# Designing a minibinder for ribosomal protein eL18

The target is large ribosomal subunit protein eL18 from Pyrococcus furiosus.

Target sequence: MKRTGPTDPNLRRLIRYLRKKSNEYGVKIWKDVAWRLERPRRQRAEVNVSKINRYANDGEMIVVPGSVLGAGKLEKKVIVAAWKFSETARRKIIEAGGEAITIEELIERNPTGSGVRIME

Starting binder: DKVEEALNLVRELLREVRRFKSLARIKEDKDYESDFRILEERLEDVLEHLRDPDEILKQYYETRELFEAVRNDFVEKISQ

Here is the predicted structure of the unmutated complex.
Amino acid sequence: MKRTGPTDPNLRRLIRYLRKKSNEYGVKIWKDVAWRLERPRRQRAEVNVSKINRYANDGEMIVVPGSVLGAGKLEKKVIVAAWKFSETARRKIIEAGGEAITIEELIERNPTGSGVRIME
Amino acid sequence: DKVEEALNLVRELLREVRRFKSLARIKEDKDYESDFRILEERLEDVLEHLRDPDEILKQYYETRELFEAVRNDFVEKISQ
């Protein structure tokens, strides 16, 4: 078959939204996130909360172009946006005082993506 | 051959992921069950689509590392 890119209609909608917002606000970050999400499921980011704890700064906004998994400790208060969260990851993020939000919500709050880090 | 050997590694890992997904379900741990389900879906995608042995092995080792972290976290939790 010659199909490329994701087949999930919700993911395809998100990718189009990201590109639209990137063009609308004249920023590259949402286009970069869209490009990473277009990869096959096996190549999308999968990040444990322990990696977020290790590399994120307290109070930071990060975007994961893929899934966040729940292994390890998370002690930092961070705003994490992702395509998918395990329930363990969501719980630990909230317990640390942070937020687990959709990528669309992140864009609504921070349209230009200033200070947002892509983490994989 | 090399492709089949790599796919067998993925199949073995997938069996382990499914074992722990089932254990989490039995323990009524819906949190960790969701972690194992995400890993399961990635491995199923590998089996369905990848036929390059180097890419299969790359996915195997990356996913195994993620699984081991989740498994160790889960086992520690249920042993308390």

All structures and outcomes here are computed rather than measured, with each variant judged by how a structure prediction model scores its interface.

## 1. Leu50→Glu and Val70→Ile

Together, Leu50→Glu and Val70→Ile rank better than the starting binder, and both are kept. In a binder loop, Leu50 only rests against target Arg42, whereas glutamate forms a salt bridge with it. On helix 3, the larger Ile70 keeps valine's contact with target Ala71 and also reaches target Leu69, which binder Leu39 stops touching. Either the charge pairing or the new packing could account for the gain.

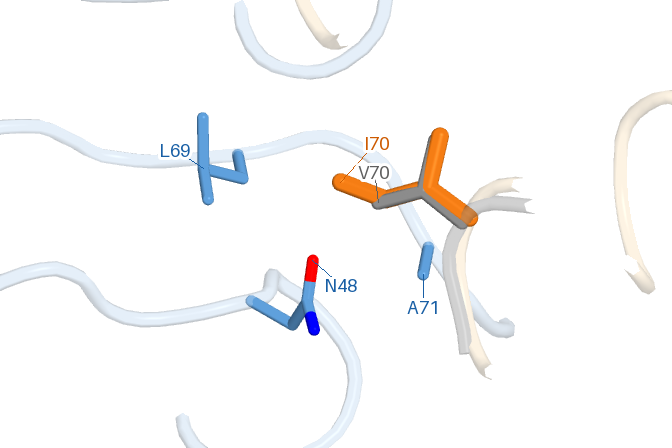
Val70→Ile near target Asn48, Leu69 and Ala71, with the old side chain gray, the new one orange and target residues blue. Dashes in these pictures mark polar contacts in a single prediction; the text counts only contacts that most of the models share.

## 2. Asp31→Glu, Glu50→Asp, Ile70→Gly and Val75→Ile

This variant is slightly superior by the score and becomes the best design so far. On helix 2, Glu31 retains the salt bridge to target Arg91 and, being one carbon longer, also packs against it. Asp50 still pairs with target Arg42. Gly70 gives up most of isoleucine's packing, while binder Leu39 returns to target Leu69. Position 75 makes no lasting target contact. The small gain may be the net result of these trades.

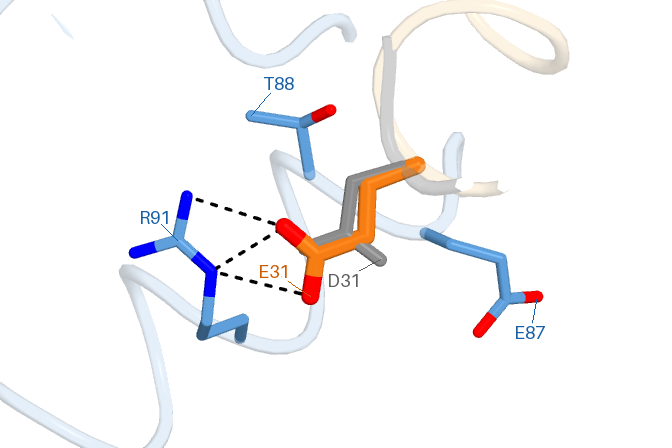
Asp31→Glu beside target Glu87, Thr88 and Arg91.

## 3. Glu31→Arg, Tyr32→Leu, Glu41→Trp and His49→Lys

These mutations are predicted to destabilize the complex greatly and are dropped. The binder cannot be placed reliably, so only the old contacts offer clues. Glu31 pairs with target Arg91 and His49 lies against target Arg42, so positive replacements may be repelled. The variant also replaces the ring that packs on target Thr88.

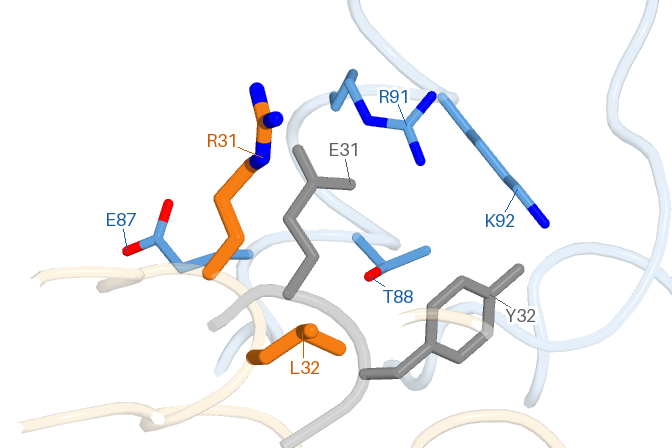
Glu31→Arg and Tyr32→Leu with target Glu87, Thr88, Arg91 and Lys92.

## 4. Glu31→Asp, Asp50→Leu, Ala69→Gly and Asp73→Glu

The variant ranks far worse than the best design so far and is discarded. Its position on the target is uncertain. Leucine cannot reproduce the salt bridge from Asp50 to target Arg42, and Gly69, next to Gly70, may loosen the binder's third helix. Neither explanation is tested alone.

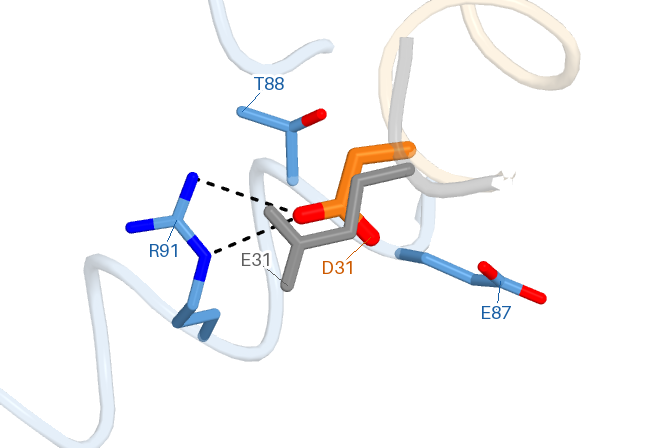
Glu31→Asp near target Glu87, Thr88 and Arg91.

## 5. Asn8→Arg and Arg71→Lys

The ranking is essentially unchanged by this pair, which is not kept. Position 8 on helix 1 and position 71 on helix 3 make no consistent target contact before or after, which fits the neutral result.

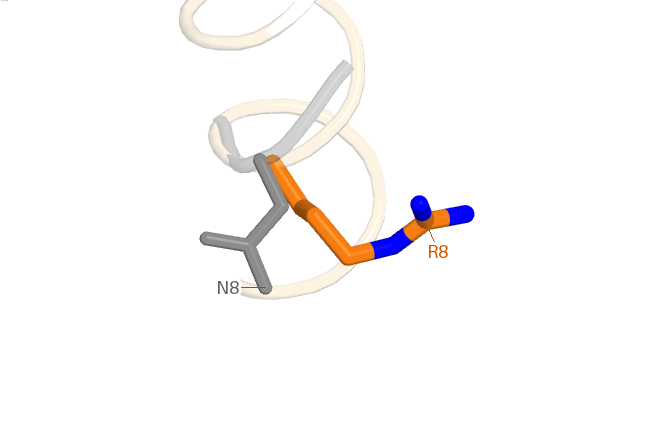
Asn8→Arg, with no target residue near enough to show.

## 6. Lys2→Asp and Tyr61→Asn

By the score, this variant is level with the best design so far, which stays in place. Neither site, on helices 1 and 3 respectively, engages the target. Elsewhere, binder Glu48 gains contact with target Lys2, and binder Gln59 loses a hydrogen bond to the backbone of target Arg42, with no evident net effect.

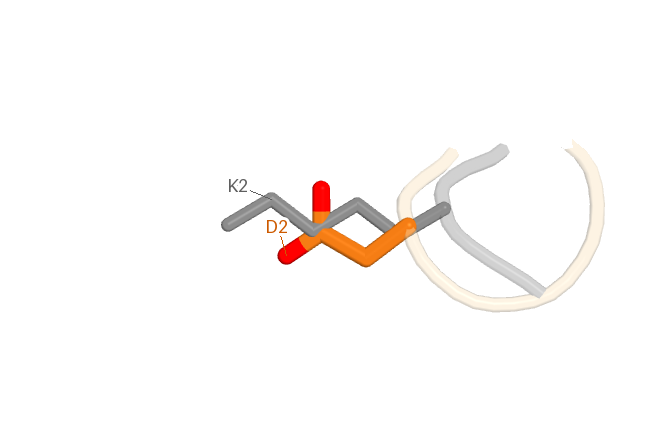
Lys2→Asp on the binder, with no target residue in drawing range.

## 7. Asp50→Leu and Asp73→Glu

This pair is far inferior by the score and is rejected. Leu50 still touches target Arg42 but cannot pair with its charge. Glu73 keeps the salt bridge to target Lys92 and the hydrogen bond to the backbone of target Gly72, yet loses packing on target Ala71. Binder Tyr32 also comes away from target Thr88, and binder Asp35 no longer packs against target Ser86.

Both the lost charge pair and a shift caused by the longer Glu73 are plausible causes. These two mutations also appear in variant 4, and they are enough for a large drop without its other changes.

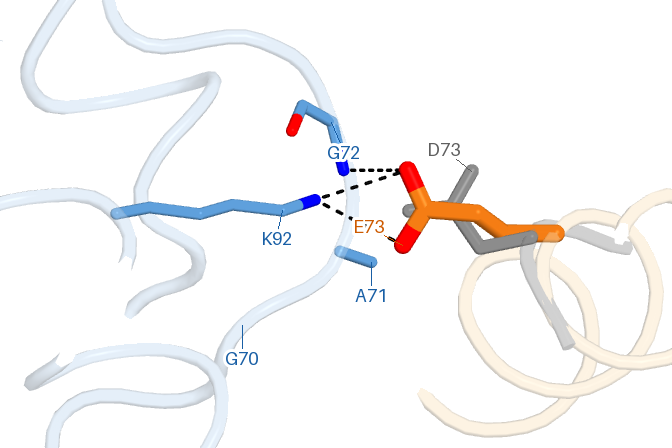
Asp73→Glu among target Gly70, Ala71, Gly72 and Lys92.

## 8. Glu31→Trp and Glu41→Asp

A less stable complex is predicted for this variant, so neither mutation is retained. Trp31 preserves the packing against target Glu87, Thr88 and Arg91 but has no charge for the salt bridge. Further along helix 2, the shorter Asp41 only grazes target Arg41, losing glutamate's salt bridges to it and to target Lys84. The missing acid at position 31 may matter, though the two effects are not separated.

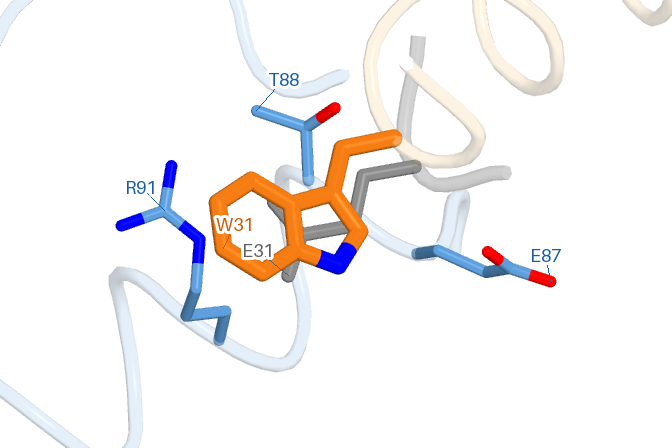
Glu31→Trp against target Glu87, Thr88 and Arg91.

## 9. Asp35→Asn and Asp73→Leu

With these two mutations the design ranks far worse, and both are dropped. No dependable binding arrangement emerges. In the best design so far, Asp35 on helix 2 hydrogen-bonds to target Ser86, Thr88 and the backbone of target Gly70. Asparagine swaps an acceptor oxygen for a donor group, which may upset that network. Leucine at 73 can supply neither of aspartate's polar side-chain interactions, so either mutation could be responsible.

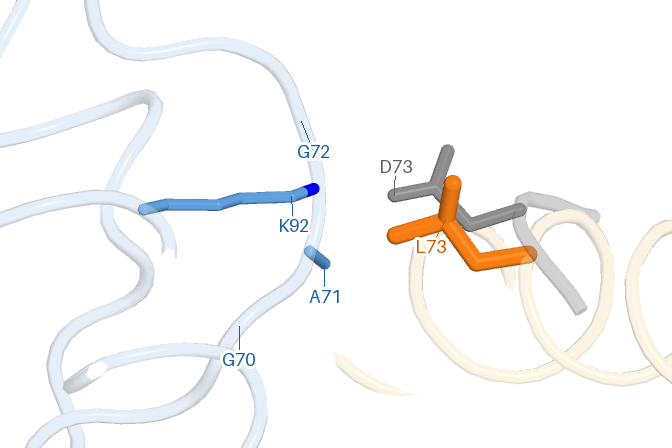
Asp73→Leu with target Gly70, Ala71, Gly72 and Lys92.

## 10. Ile38→Tyr, Glu41→Tyr, Gln59→Trp and Asp73→Met

The prediction is a strongly destabilized complex, and the variant is set aside. Its modelled placement is too uncertain to interpret. Beforehand, Ile38 fits against target Ser67, Leu69 and Ser86, and Gln59 hydrogen-bonds to the backbone of target Arg42. Large rings may crowd these sites, while methionine removes the charge that pairs with target Lys92.

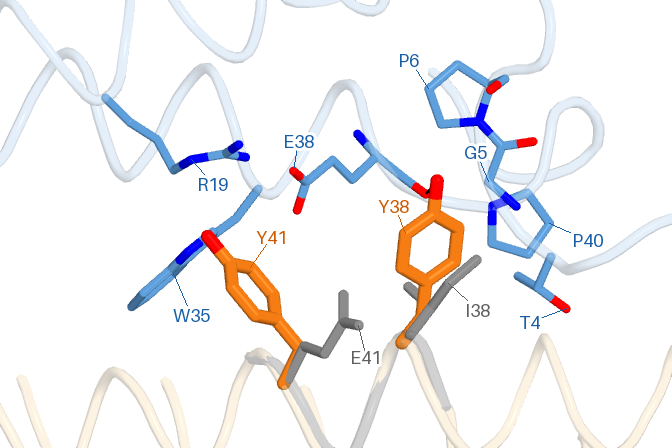
Ile38→Tyr and Glu41→Tyr, with the old binder overlaid on the new pose, near target residues including Pro6, Arg19, Trp35 and Glu38.

## 11. Val17→Ile and Glu31→Asp

This variant ranks slightly worse and is not adopted. Position 17, on helix 1, has no regular target contact. Asp31 keeps the salt bridge to target Arg91 but loses the packing against it. This mirrors variant 2 and suggests a mild preference for glutamate's extra length.

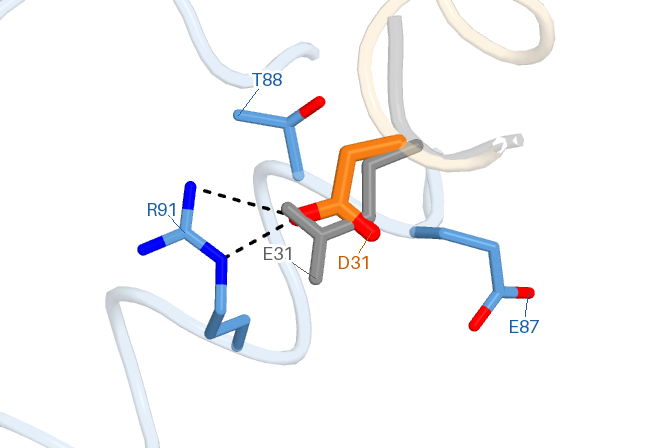
Glu31→Asp facing target Glu87, Thr88 and Arg91.

## 12. Asn8→Arg, Lys27→Tyr, Glu41→Pro and Leu43→Ala

These mutations are predicted to stabilize the complex, and all four carry forward. Only position 41 touches the target, where proline trades the salt bridges to target Arg41 and Lys84 for packing on that arginine. Binder Asp45 gains contact with target Arg41 and binder Leu66 with target Glu46, while binder Gln59 loses its bond to the backbone of target Arg42.

Proline usually disturbs a helix, and the contacts do not clearly explain the gain. A small adjustment of helix 2 is possible. The result does suggest that Glu41's salt bridges are dispensable.

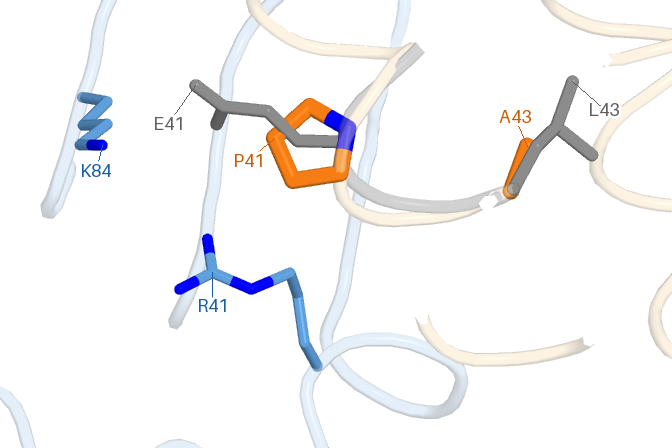
Glu41→Pro and Leu43→Ala, shown with target Arg41 and Lys84.

## 13. Leu7→Arg, Glu48→Gln, Gly70→Val and Asp73→Glu

The score hardly distinguishes this variant from the best design so far, so none of it is kept. Positions 7 and 48 hold no steady contacts, and Val70 merely brushes target Asn48 and Ala71. Glu73 preserves all of aspartate's contacts, this time including target Ala71, although binder Tyr32 loses a backbone hydrogen bond to target Thr88. Tolerance of Glu73 here points toward Asp50→Leu as the main problem in variant 7, though the surrounding sequence differs.

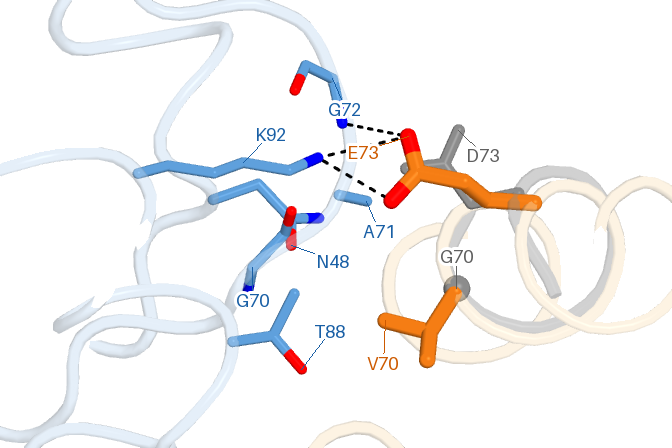
Asp73→Glu and Gly70→Val near target Asn48, Gly70, Ala71, Gly72, Thr88 and Lys92.

## 14. Glu31→Asp, Ile38→Leu, Ala43→Leu and His49→Tyr

This combination is inferior by the score and is discarded. Asp31 and Leu38 keep their predecessors' contacts, and position 43 stays off the interface. In the loop, His49 packs and hydrogen-bonds with target Arg42, whereas tyrosine scarcely meets it. Binder Asp45 loses its bond to that arginine's backbone, though it gains a salt bridge to target Arg41, and binder Leu39 leaves target Leu69. A poorer fit around target Arg42 is a plausible cause.

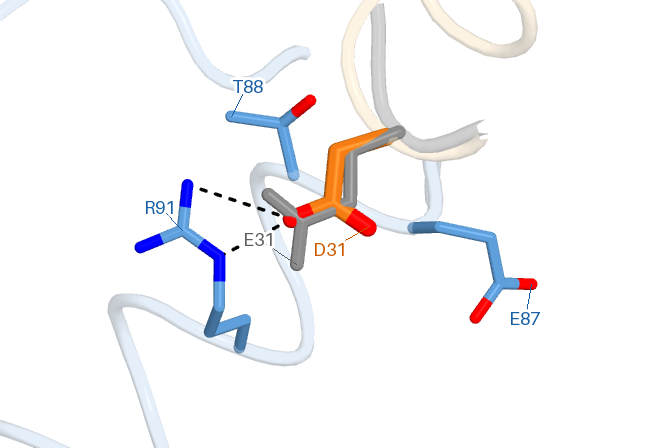
Glu31→Asp alongside target Glu87, Thr88 and Arg91.

## 15. Glu31→Asp, Asp35→Asn, Pro41→Arg and Glu48→Lys

The variant ranks far worse and is not kept. The model finds no trustworthy placement for it. As in variant 9, Asn35 may disrupt the hydrogen bonds to target Gly70, Ser86 and Thr88, although it is never tested alone. The new arginine could also be repelled by target Arg41.

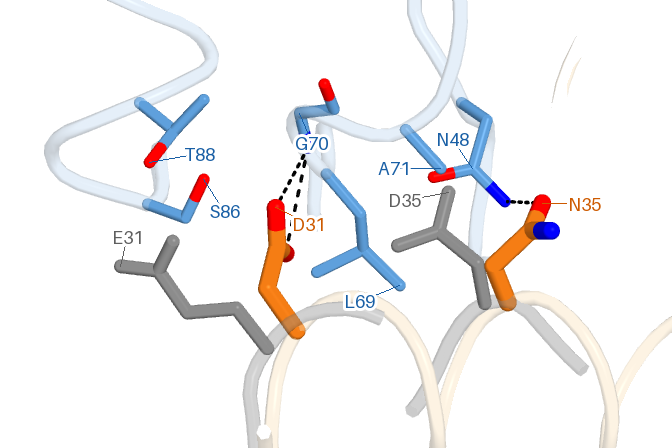
Glu31→Asp and Asp35→Asn, with the old binder overlaid on the new pose, near target residues including Leu69, Gly70, Ser86 and Thr88.

## The final design and what the target favors

Variant 12 is the best overall, ranking far better than the start, with a confidently predicted interface. It carries Asn8→Arg, Lys27→Tyr, Asp31→Glu, Glu41→Pro, Leu43→Ala, Leu50→Asp, Val70→Gly and Val75→Ile.

Final binder: DKVEEALRLVRELLREVRRFKSLARIYEDKEYESDFRILEPRAEDVLEHDRDPDEILKQYYETRELFEAGRNDFIEKISQ

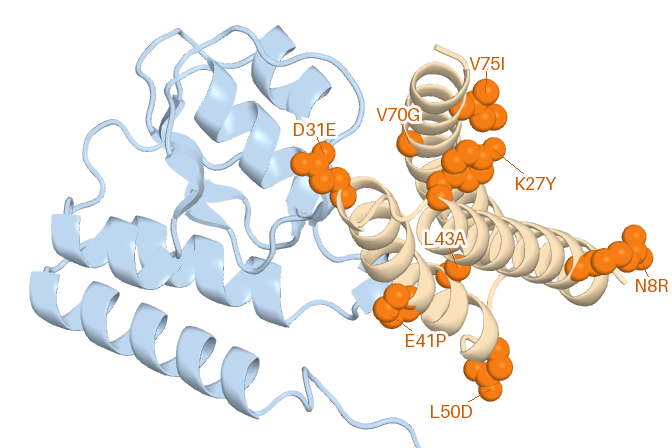
The final complex, with the target pale blue, the binder pale orange and side chains that differ from the start as orange spheres.

The predictions favor a binder that presents well-placed acids from helix 2, supported by helix 3 and the loop between them. Glu31 pairs with target Arg91, Asp45 with target Arg42, and Asp73 with target Lys92, where glutamate can also be tolerated. Asp35 hydrogen-bonds to target Gly70, Ser86 and Thr88, with binder Tyr32 and Ser34 alongside. The binder's own Arg42 supplies the opposite charge for target Glu46.

Around target Arg42, the favored design has the polar His49 and Gln59. An acid also appears preferable to leucine at binder position 50, although its salt bridge is not among the final model's contacts. Medium-sized nonpolar side chains, binder Ile38, Leu39 and Leu66, cover target Leu69. Binder position 41 accepts proline, and position 70 tolerates several sizes.

The predictions disfavor variants that neutralize Asp35 or Asp73, put positive charges opposite the target's arginines, or place bulky aromatics at positions 31, 38, 49 or 59. Because every variant combines mutations, each of these preferences remains an inference.